Designing a minibinder against a bacterial HEAT repeat protein

The target is a bacterial HEAT repeat domain-containing protein, possibly just one domain of it. The binder is a helical minibinder of 89 residues.

Target sequence: MTIIDKLATSLHRKDEGPNQELAKEIANRDDRAAVKELVDNLHHSDKNIQSDCIKVLYEIGDLQPSLIAEYIQEFVAMLDHKNNRLVWGL

Starting binder sequence: SNSEEEFIEELAELIKEKLEERGDEELEMIITMIFNVAKADPKVLSAIEMAREFKDKLEIMIEKVEDEEDKEFLEELAEEIEELIKKYQ

In silico complex, binder last:
Amino acid sequence: MTIIDKLATSLHRKDEGPNQELAKEIANRDDRAAVKELVDNLHHSDKNIQSDCIKVLYEIGDLQPSLIAEYIQEFVAMLDHKNNRLVWGL
Amino acid sequence: SNSEEEFIEELAELIKEKLEERGDEELEMIITMIFNVAKADPKVLSAIEMAREFKDKLEIMIEKVEDEEDKEFLEELAEEIEELIKKYQ
Repeated sequence: MTIIDKLATSLHRKDEGPNQELAKEIANRDDRAAVKELVDNLHHSDKNIQSDCIKVLYEIGDLQPSLIAEYIQEFVAMLDHKNNRLVWGL
Repeated sequence: SNSEEEFIEELAELIKEKLEERGDEELEMIITMIFNVAKADPKVLSAIEMAREFKDKLEIMIEKVEDEEDKEFLEELAEEIEELIKKYQ
């Protein structure tokens, strides 16, 4: 079972409970491998999986930002990608 | 007086307010993640350098955008970020 299998979308849930619970588990366990898996899926073909990865990483960053700190350049790249989509959508 | 932590909080609040006008919750979350990292460990990323890189990317977007309201929004955001950078330099 991968971290992706535990996301709200993968559990067919519409609420944020699964994502928040997963973030707490990852932060409490200092689970760096789980963080890497979430980051690796920031460009997943399923937009709902992408969104859930962002949400879990956001919650981890609120709980223990040191766990996501090494991936800051990936988050900046994600911001740049969002700005380009804004341009294309105009 | 002015600290890097105050700059980060002011920048986050500025961007959050502008992005709420557009209703893009994902961009707000991404920016909050960046600022939480910067607040916890400023050695990882200079907040001023990050803000300058973001502003530079906005200016590239401004050149491509044709809708005048969107162009004005991006221009205002870039200008406010520049002014905040100057305040803390």

The site is mostly helical. Target residues Ile54, Leu57, Tyr58, Pro65, Ile68, Ala69, Ile72, Phe75, Val76, Met78 and Leu79 offer a largely nonpolar surface, accompanied by polar residues such as Gln73 and Lys82 and by Trp88 in a loop. The starting binder lays its second helix along this surface, with further contacts from its third.

All structures and outcomes here are computed predictions, not measurements, and real binding may differ. Each design is made from the best one so far, called the incumbent, and compared with it.

Design 1. In the V44Q variant, the predicted interaction with the target is greatly strengthened. Binder Val44, in a loop, only grazes target Ile72, and the polar glutamine makes no lasting contact. The binder shifts: its Leu27 moves from target Lys82 to Leu79, its Met33 reaches target Ile54 as its Ile30 leaves that residue, and its Met61 meets target Val76. Binder Glu26 loses a hydrogen bond to target Ser51. The benefit seems indirect, perhaps arising from this reseating. V44Q is carried forward.

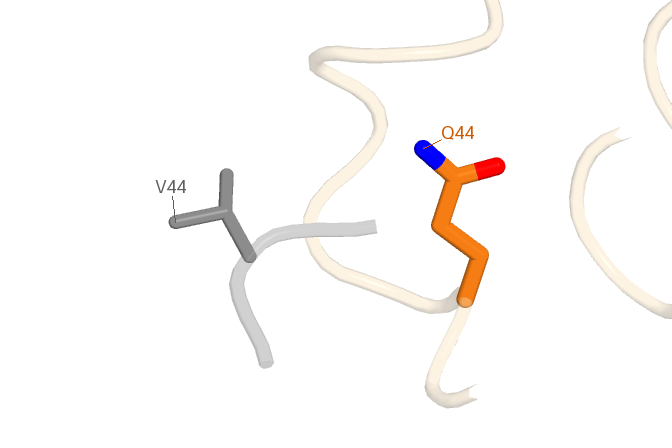
V44Q, with the old binder laid onto the new pose and the old side chain gray, the new orange; target residues, blue in close-ups, are too distant to appear. Each close-up shows one of several predicted models, with close polar atoms joined by dashes; a bond that most other predictions lack is treated as absent in the text.

Design 2. Assuming the binder acquires K64M, the complex is expected to be much less stable. Lys64, in the binder's third helix, hydrogen-bonds to target Gln73 and rests against both it and Val76. Methionine lacks the amino group for that bond and only brushes target Asn84 in a shifted pose. Losing these contacts plausibly explains the decline, and Lys64 stays.

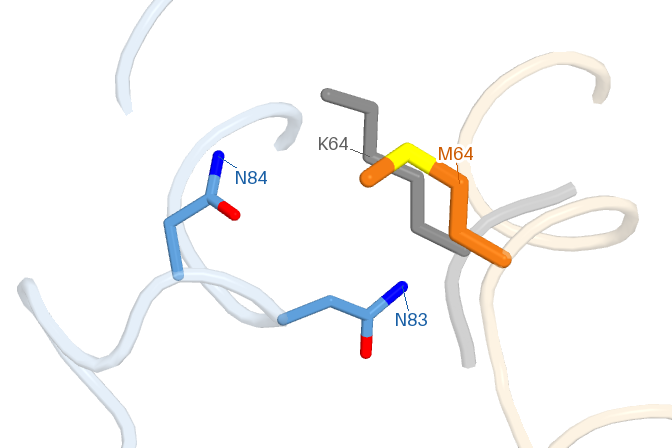
K64M, with the old binder laid onto the new pose, near target Asn83 and Asn84.

Design 3. The bottom line on E26V is much poorer predicted binding. Glu26, early in the binder's second helix, lies against target Trp88 in the incumbent. With valine, the binder cannot be placed reliably, so there are no new contacts to interpret. A short, beta-branched side chain may suit this helical position badly. The replacement is dropped.

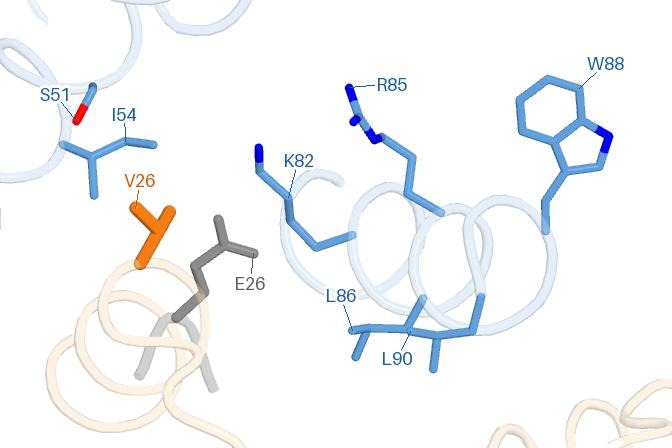
E26V among target residues including Ile54, Lys82 and Trp88.

Design 4. If E25D is made, binding is likely to be comparable. Glu25, in the binder's second helix, touches target Leu90, whereas the shorter aspartate keeps the charge without a steady contact. Binder Ile30 regains target Ile54, and binder Lys64 stops packing against target Gln73. The Leu90 contact appears dispensable, or these changes offset one another. The incumbent stands.

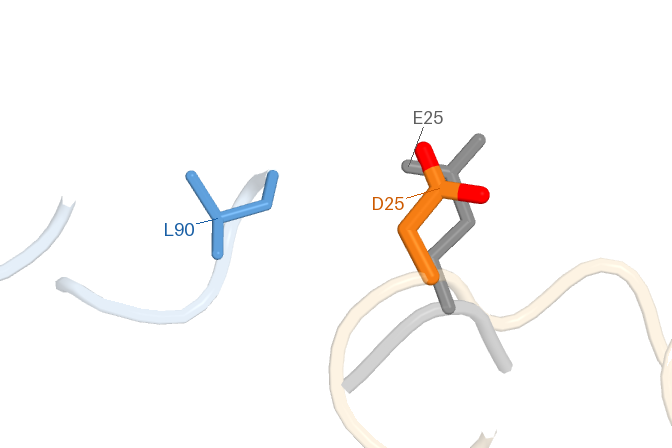
E25D beside target Leu90.

Design 5. Relative to the incumbent, M33T makes the modelled interaction weaker. From the middle of the second helix, binder Met33 reaches target Ile54, Leu57, Tyr58, Ile68 and Phe75. Threonine retains only Phe75, probably being too short and polar to fill this hydrophobic pocket. The pose shifts, and new bonds from binder Glu26 to target Ser51 and Lys82 do not make up the loss. Met33 stays.

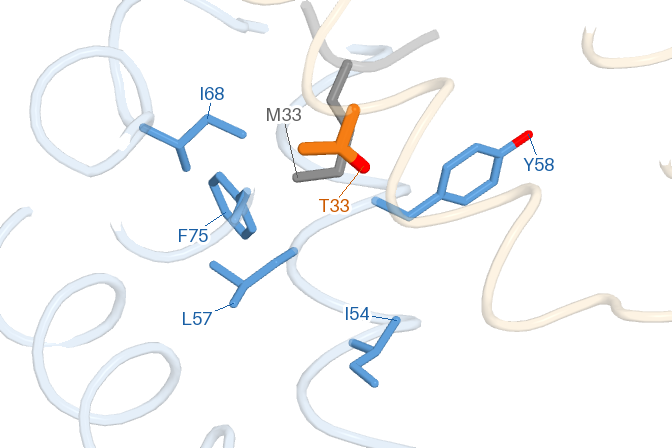
M33T with target Ile54, Leu57, Tyr58, Ile68 and Phe75.

Design 6. E26M is likely, relative to the incumbent, to benefit binding. Binder residue 26 exchanges its contact with target Trp88 for one with Ile54, which binder Met29 gives up. A long, flexible, uncharged side chain plausibly suits that nonpolar neighbor. Given the result with valine, hydrophobicity alone seems insufficient, and reach or shape probably matters too. The incumbent now carries E26M/V44Q.

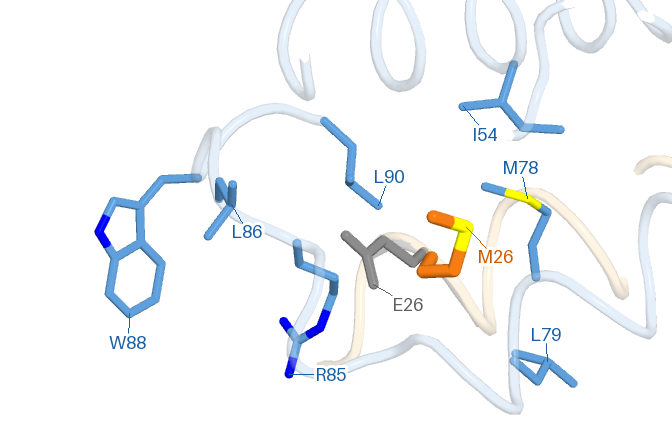
E26M among target residues including Ile54, Met78, Leu79 and Trp88.

Design 7. In the V37A variant, the computed interaction is greatly weakened. Binder Val37, on the second helix, nestles against target Pro65, Ile68 and Ala69. Alanine reaches only Ala69, and binder Met29 also loses target Lys55. Removing two methyl groups probably leaves this nonpolar patch underfilled, so Val37 is retained.

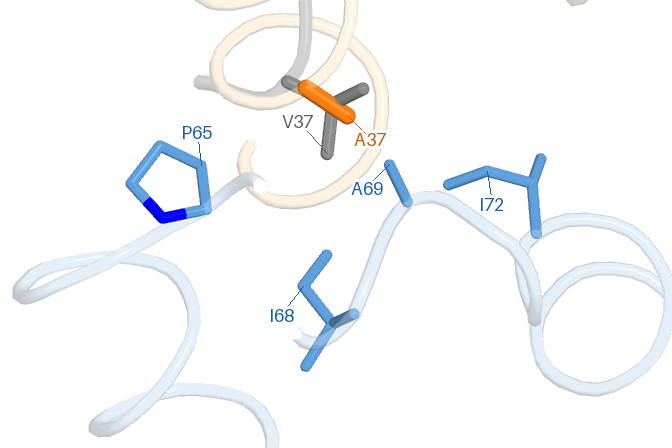
V37A with target Pro65, Ile68, Ala69 and Ile72.

Design 8. Should the binder acquire T32R, the complex is predicted to be far less stable. Both threonine and arginine at this second-helix position lean on target Tyr58, but with arginine the binder moves and its Met33 loses target Ile54. The long, charged side chain may be hard to accommodate, although the contacts hardly explain so large a decline. Thr32 stays.

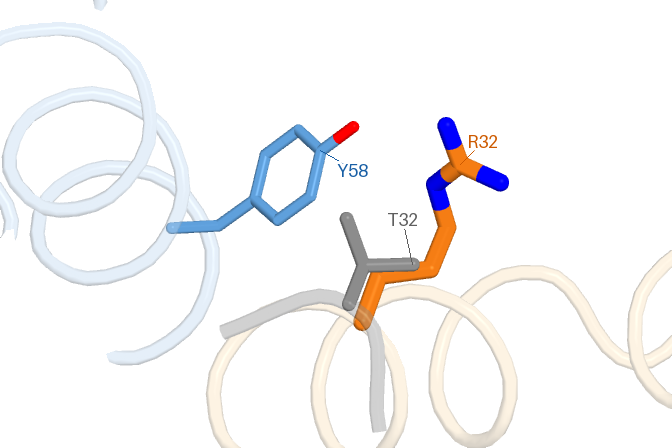
T32R beside target Tyr58.

Design 9. For E25M, the prediction comes down to much poorer binding. Binder Glu25 now only skims target Trp88 and Gly89, and methionine finds no consistent partner. The contacts do not explain the result, though an exposed position may prefer a polar residue. The incumbent is unchanged.

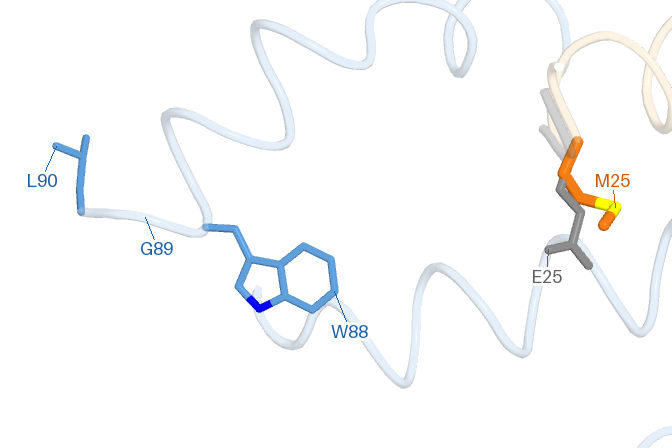
E25M near target Trp88, Gly89 and Leu90.

Design 10. If N36S/V37A is made, binding is likely to be much poorer. On the second helix, binder Asn36 lightly touches target Gly61, Asp62 and Pro65, and serine keeps faint contact with Gly61 and Pro65. In a shifted pose, binder Ala37 meets target Ile68, Ala69 and Ile72 but lacks valine's contact with Pro65. V37A is damaging alone and may account for the decline, leaving the serine's contribution unclear. Neither is kept.

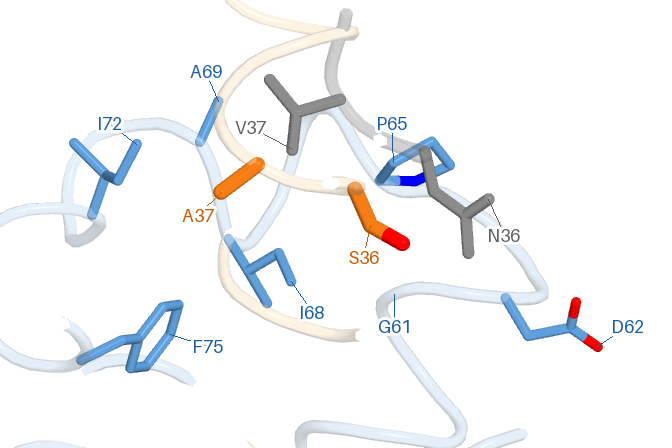
N36S/V37A with target residues including Gly61, Pro65, Ile68, Ala69 and Ile72.

Design 11. Compared with the incumbent, I60F makes the predicted interaction far weaker. Binder Ile60, on the third helix, just reaches target Gln73, while phenylalanine has no steady contact. The pose changes and binder Lys64 loses its hydrogen bond to Gln73, suggesting that the bulky ring disturbs the fit without adding packing. Ile60 stays.

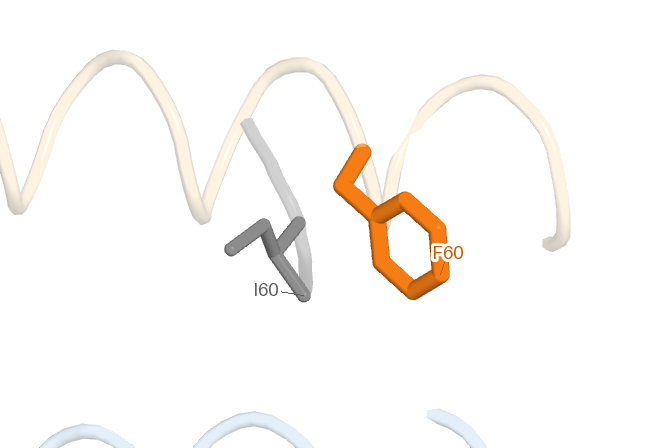
I60F, with the old binder laid onto the new pose and no target residue near enough to draw.

Design 12. E25H/I60H is likely neutral for binding, relative to the incumbent. Binder His25 brushes target Trp88 and Leu90, much as glutamate brushes Trp88 and Gly89, and binder His60 gives up the faint contact with target Gln73. Both positions seem to tolerate a polar ring, at least in combination. The incumbent is retained.

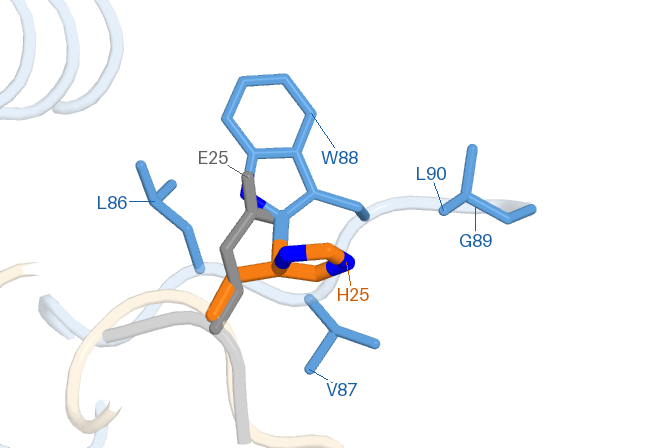
E25H near target residues Leu86 through Leu90.

Design 13. In the M33V variant, the modelled interaction is sharply weakened. Valine keeps target Tyr58 and Phe75 but loses Ile54, Leu57 and Ile68, and the binder shifts. Since valine is nonpolar, polarity cannot be the whole problem seen with threonine. Both are short and beta-branched, which suggests that the pocket needs methionine's reach and flexibility. Met33 again stays.

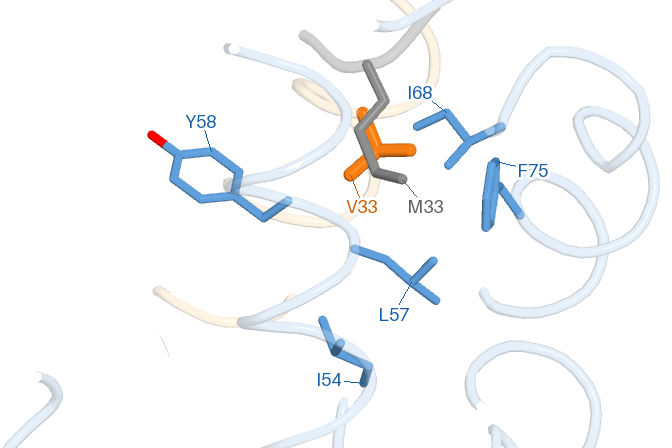
M33V with target Ile54, Leu57, Tyr58, Ile68 and Phe75.

Design 14. Assuming the binder takes on I30R, the complex is expected to be less stable. Binder Ile30, on the second helix, sits against target Phe75 and Leu79. Arginine instead lies against target Met78 and hydrogen-bonds to the backbone of Phe75, Val76 and Met78, while binder Leu27 loses target Leu79. The new bonds probably fail to repay the lost packing and the cost of moving a charge out of water. Ile30 is kept.

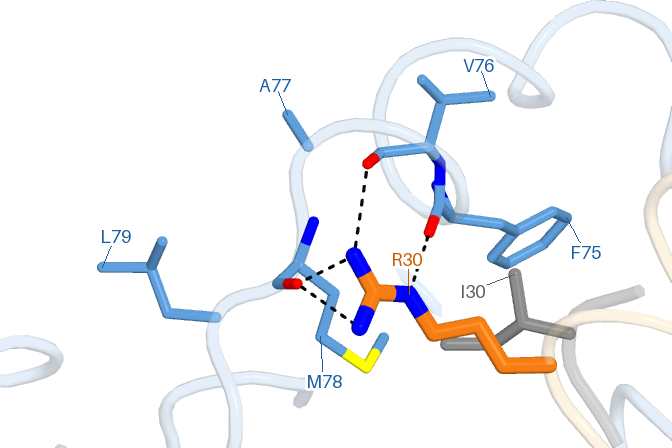
I30R beside target residues Phe75 through Leu79.

Design 15. The bottom line on E53I is a large loss of predicted binding. Binder Glu53, on the third helix, has no steady target partner, whereas isoleucine reaches target Val76. The binder repositions, gaining some contacts but separating its Leu27, Ile30 and Met33 from target Leu79, Phe75 and Ile54, respectively. The added contact apparently comes at the expense of the wider fit, and the replacement is dropped.

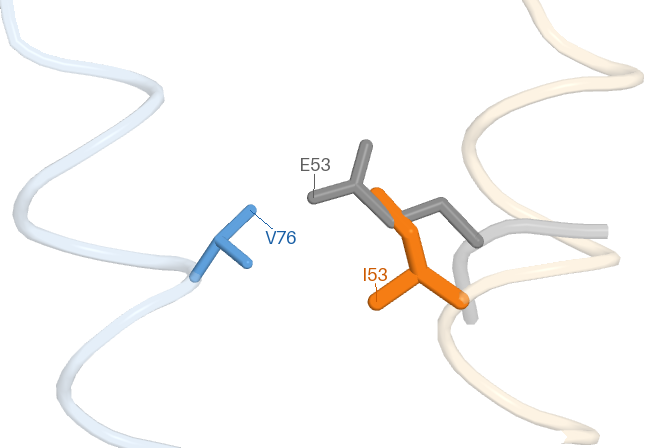
E53I beside target Val76, with the old binder laid onto the new pose.

Design 16. With A40I made, binding is likely to be much poorer. Binder Ala40, late in the second helix, rests on target Pro65. Isoleucine touches target Ser66 as well, but the pose moves, and binder Met33 and Met61 lose target Ile54 and Val76, respectively. A small side chain may be what lets this end of the helix sit close. Ala40 stays.

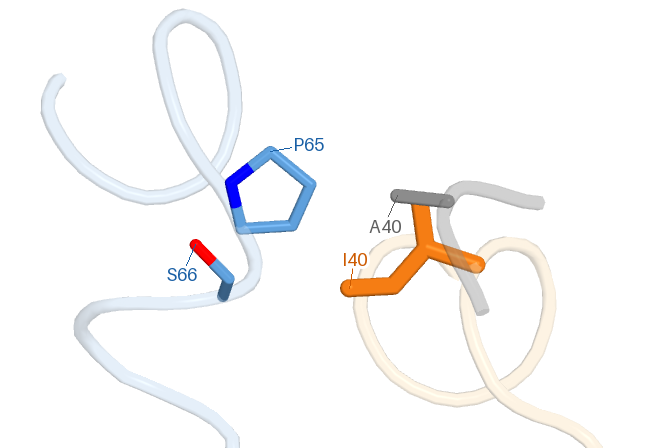
A40I with target Pro65 and Ser66.

Design 17. Relative to the incumbent, M26E/M61L makes the computed interaction weaker. Restoring glutamate at binder position 26 trades packing against target Ile54 for glancing contacts with Met78 and Lys82. On the third helix, binder Leu61 keeps methionine's contact with target Val76 and adds Leu79. The decline fits a reversal of design 6, but the leucine's own effect is not isolated. Neither is carried forward.

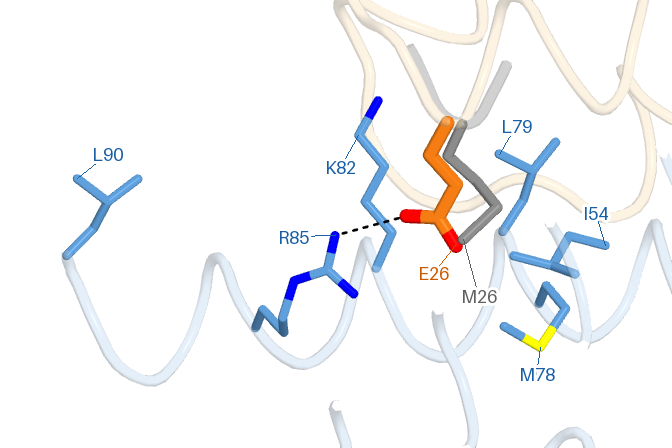
M26E among target residues including Ile54, Met78 and Lys82.

Design 18. M26Y/A38L is likely beneficial for binding, relative to the incumbent. Binder Tyr26 keeps target Ile54, adds Met78, Leu79, Lys82 and Trp88, and hydrogen-bonds to the Met78 backbone. Its broad ring and polar hydroxyl seem well matched to this mixed surface. Farther along the second helix, binder Leu38 reaches target Ile72, where alanine has no steady contact. Either replacement or both may supply the gain, and the pair is kept.

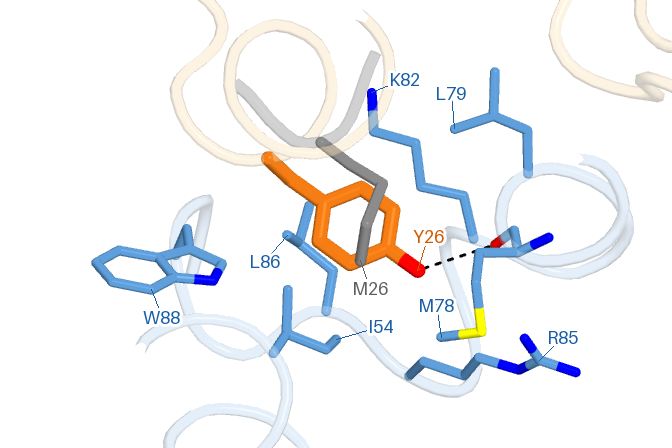
M26Y among target residues including Ile54, Met78, Leu79, Lys82 and Trp88.

Design 18 is the best overall. It differs from the start by E26Y/A38L/V44Q, has a confidently modelled interface, and is predicted to bind far better.

Final binder sequence: SNSEEEFIEELAELIKEKLEERGDEYLEMIITMIFNVLKADPKQLSAIEMAREFKDKLEIMIEKVEDEEDKEFLEELAEEIEELIKKYQ

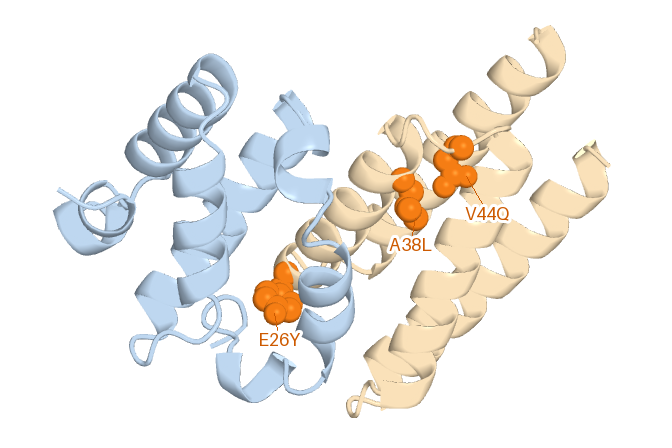
The final complex, with the target pale blue, the binder pale orange and the side chains that differ from the start as orange spheres.

The predictions favor a binder whose second helix presents a closely fitted hydrophobic face. On that face, long, flexible Met33 reaches target Leu57, Tyr58, Ile68 and Phe75, supported by the binder's nonpolar Leu27, Met29, Ile30 and Ile34. Binder position 37 prefers valine's bulk to alanine, while positions 32 and 40 do better with compact threonine and alanine. Position 26 favors a large, uncharged side chain that reaches target Ile54: methionine, or better still tyrosine together with binder Leu38.

Away from that helix, the predictions favor glutamine at binder loop position 44, a polar residue at 25, and lysine over methionine at 64, although the final design does without the lysine's hydrogen bond to target Gln73. They disfavor short, beta-branched residues at binder positions 26 and 33, arginine at 30 or 32, and added hydrophobic bulk at 25, 40, 53 or 60. An extra contact seems to help only when the rest of the binder still sits well on the target.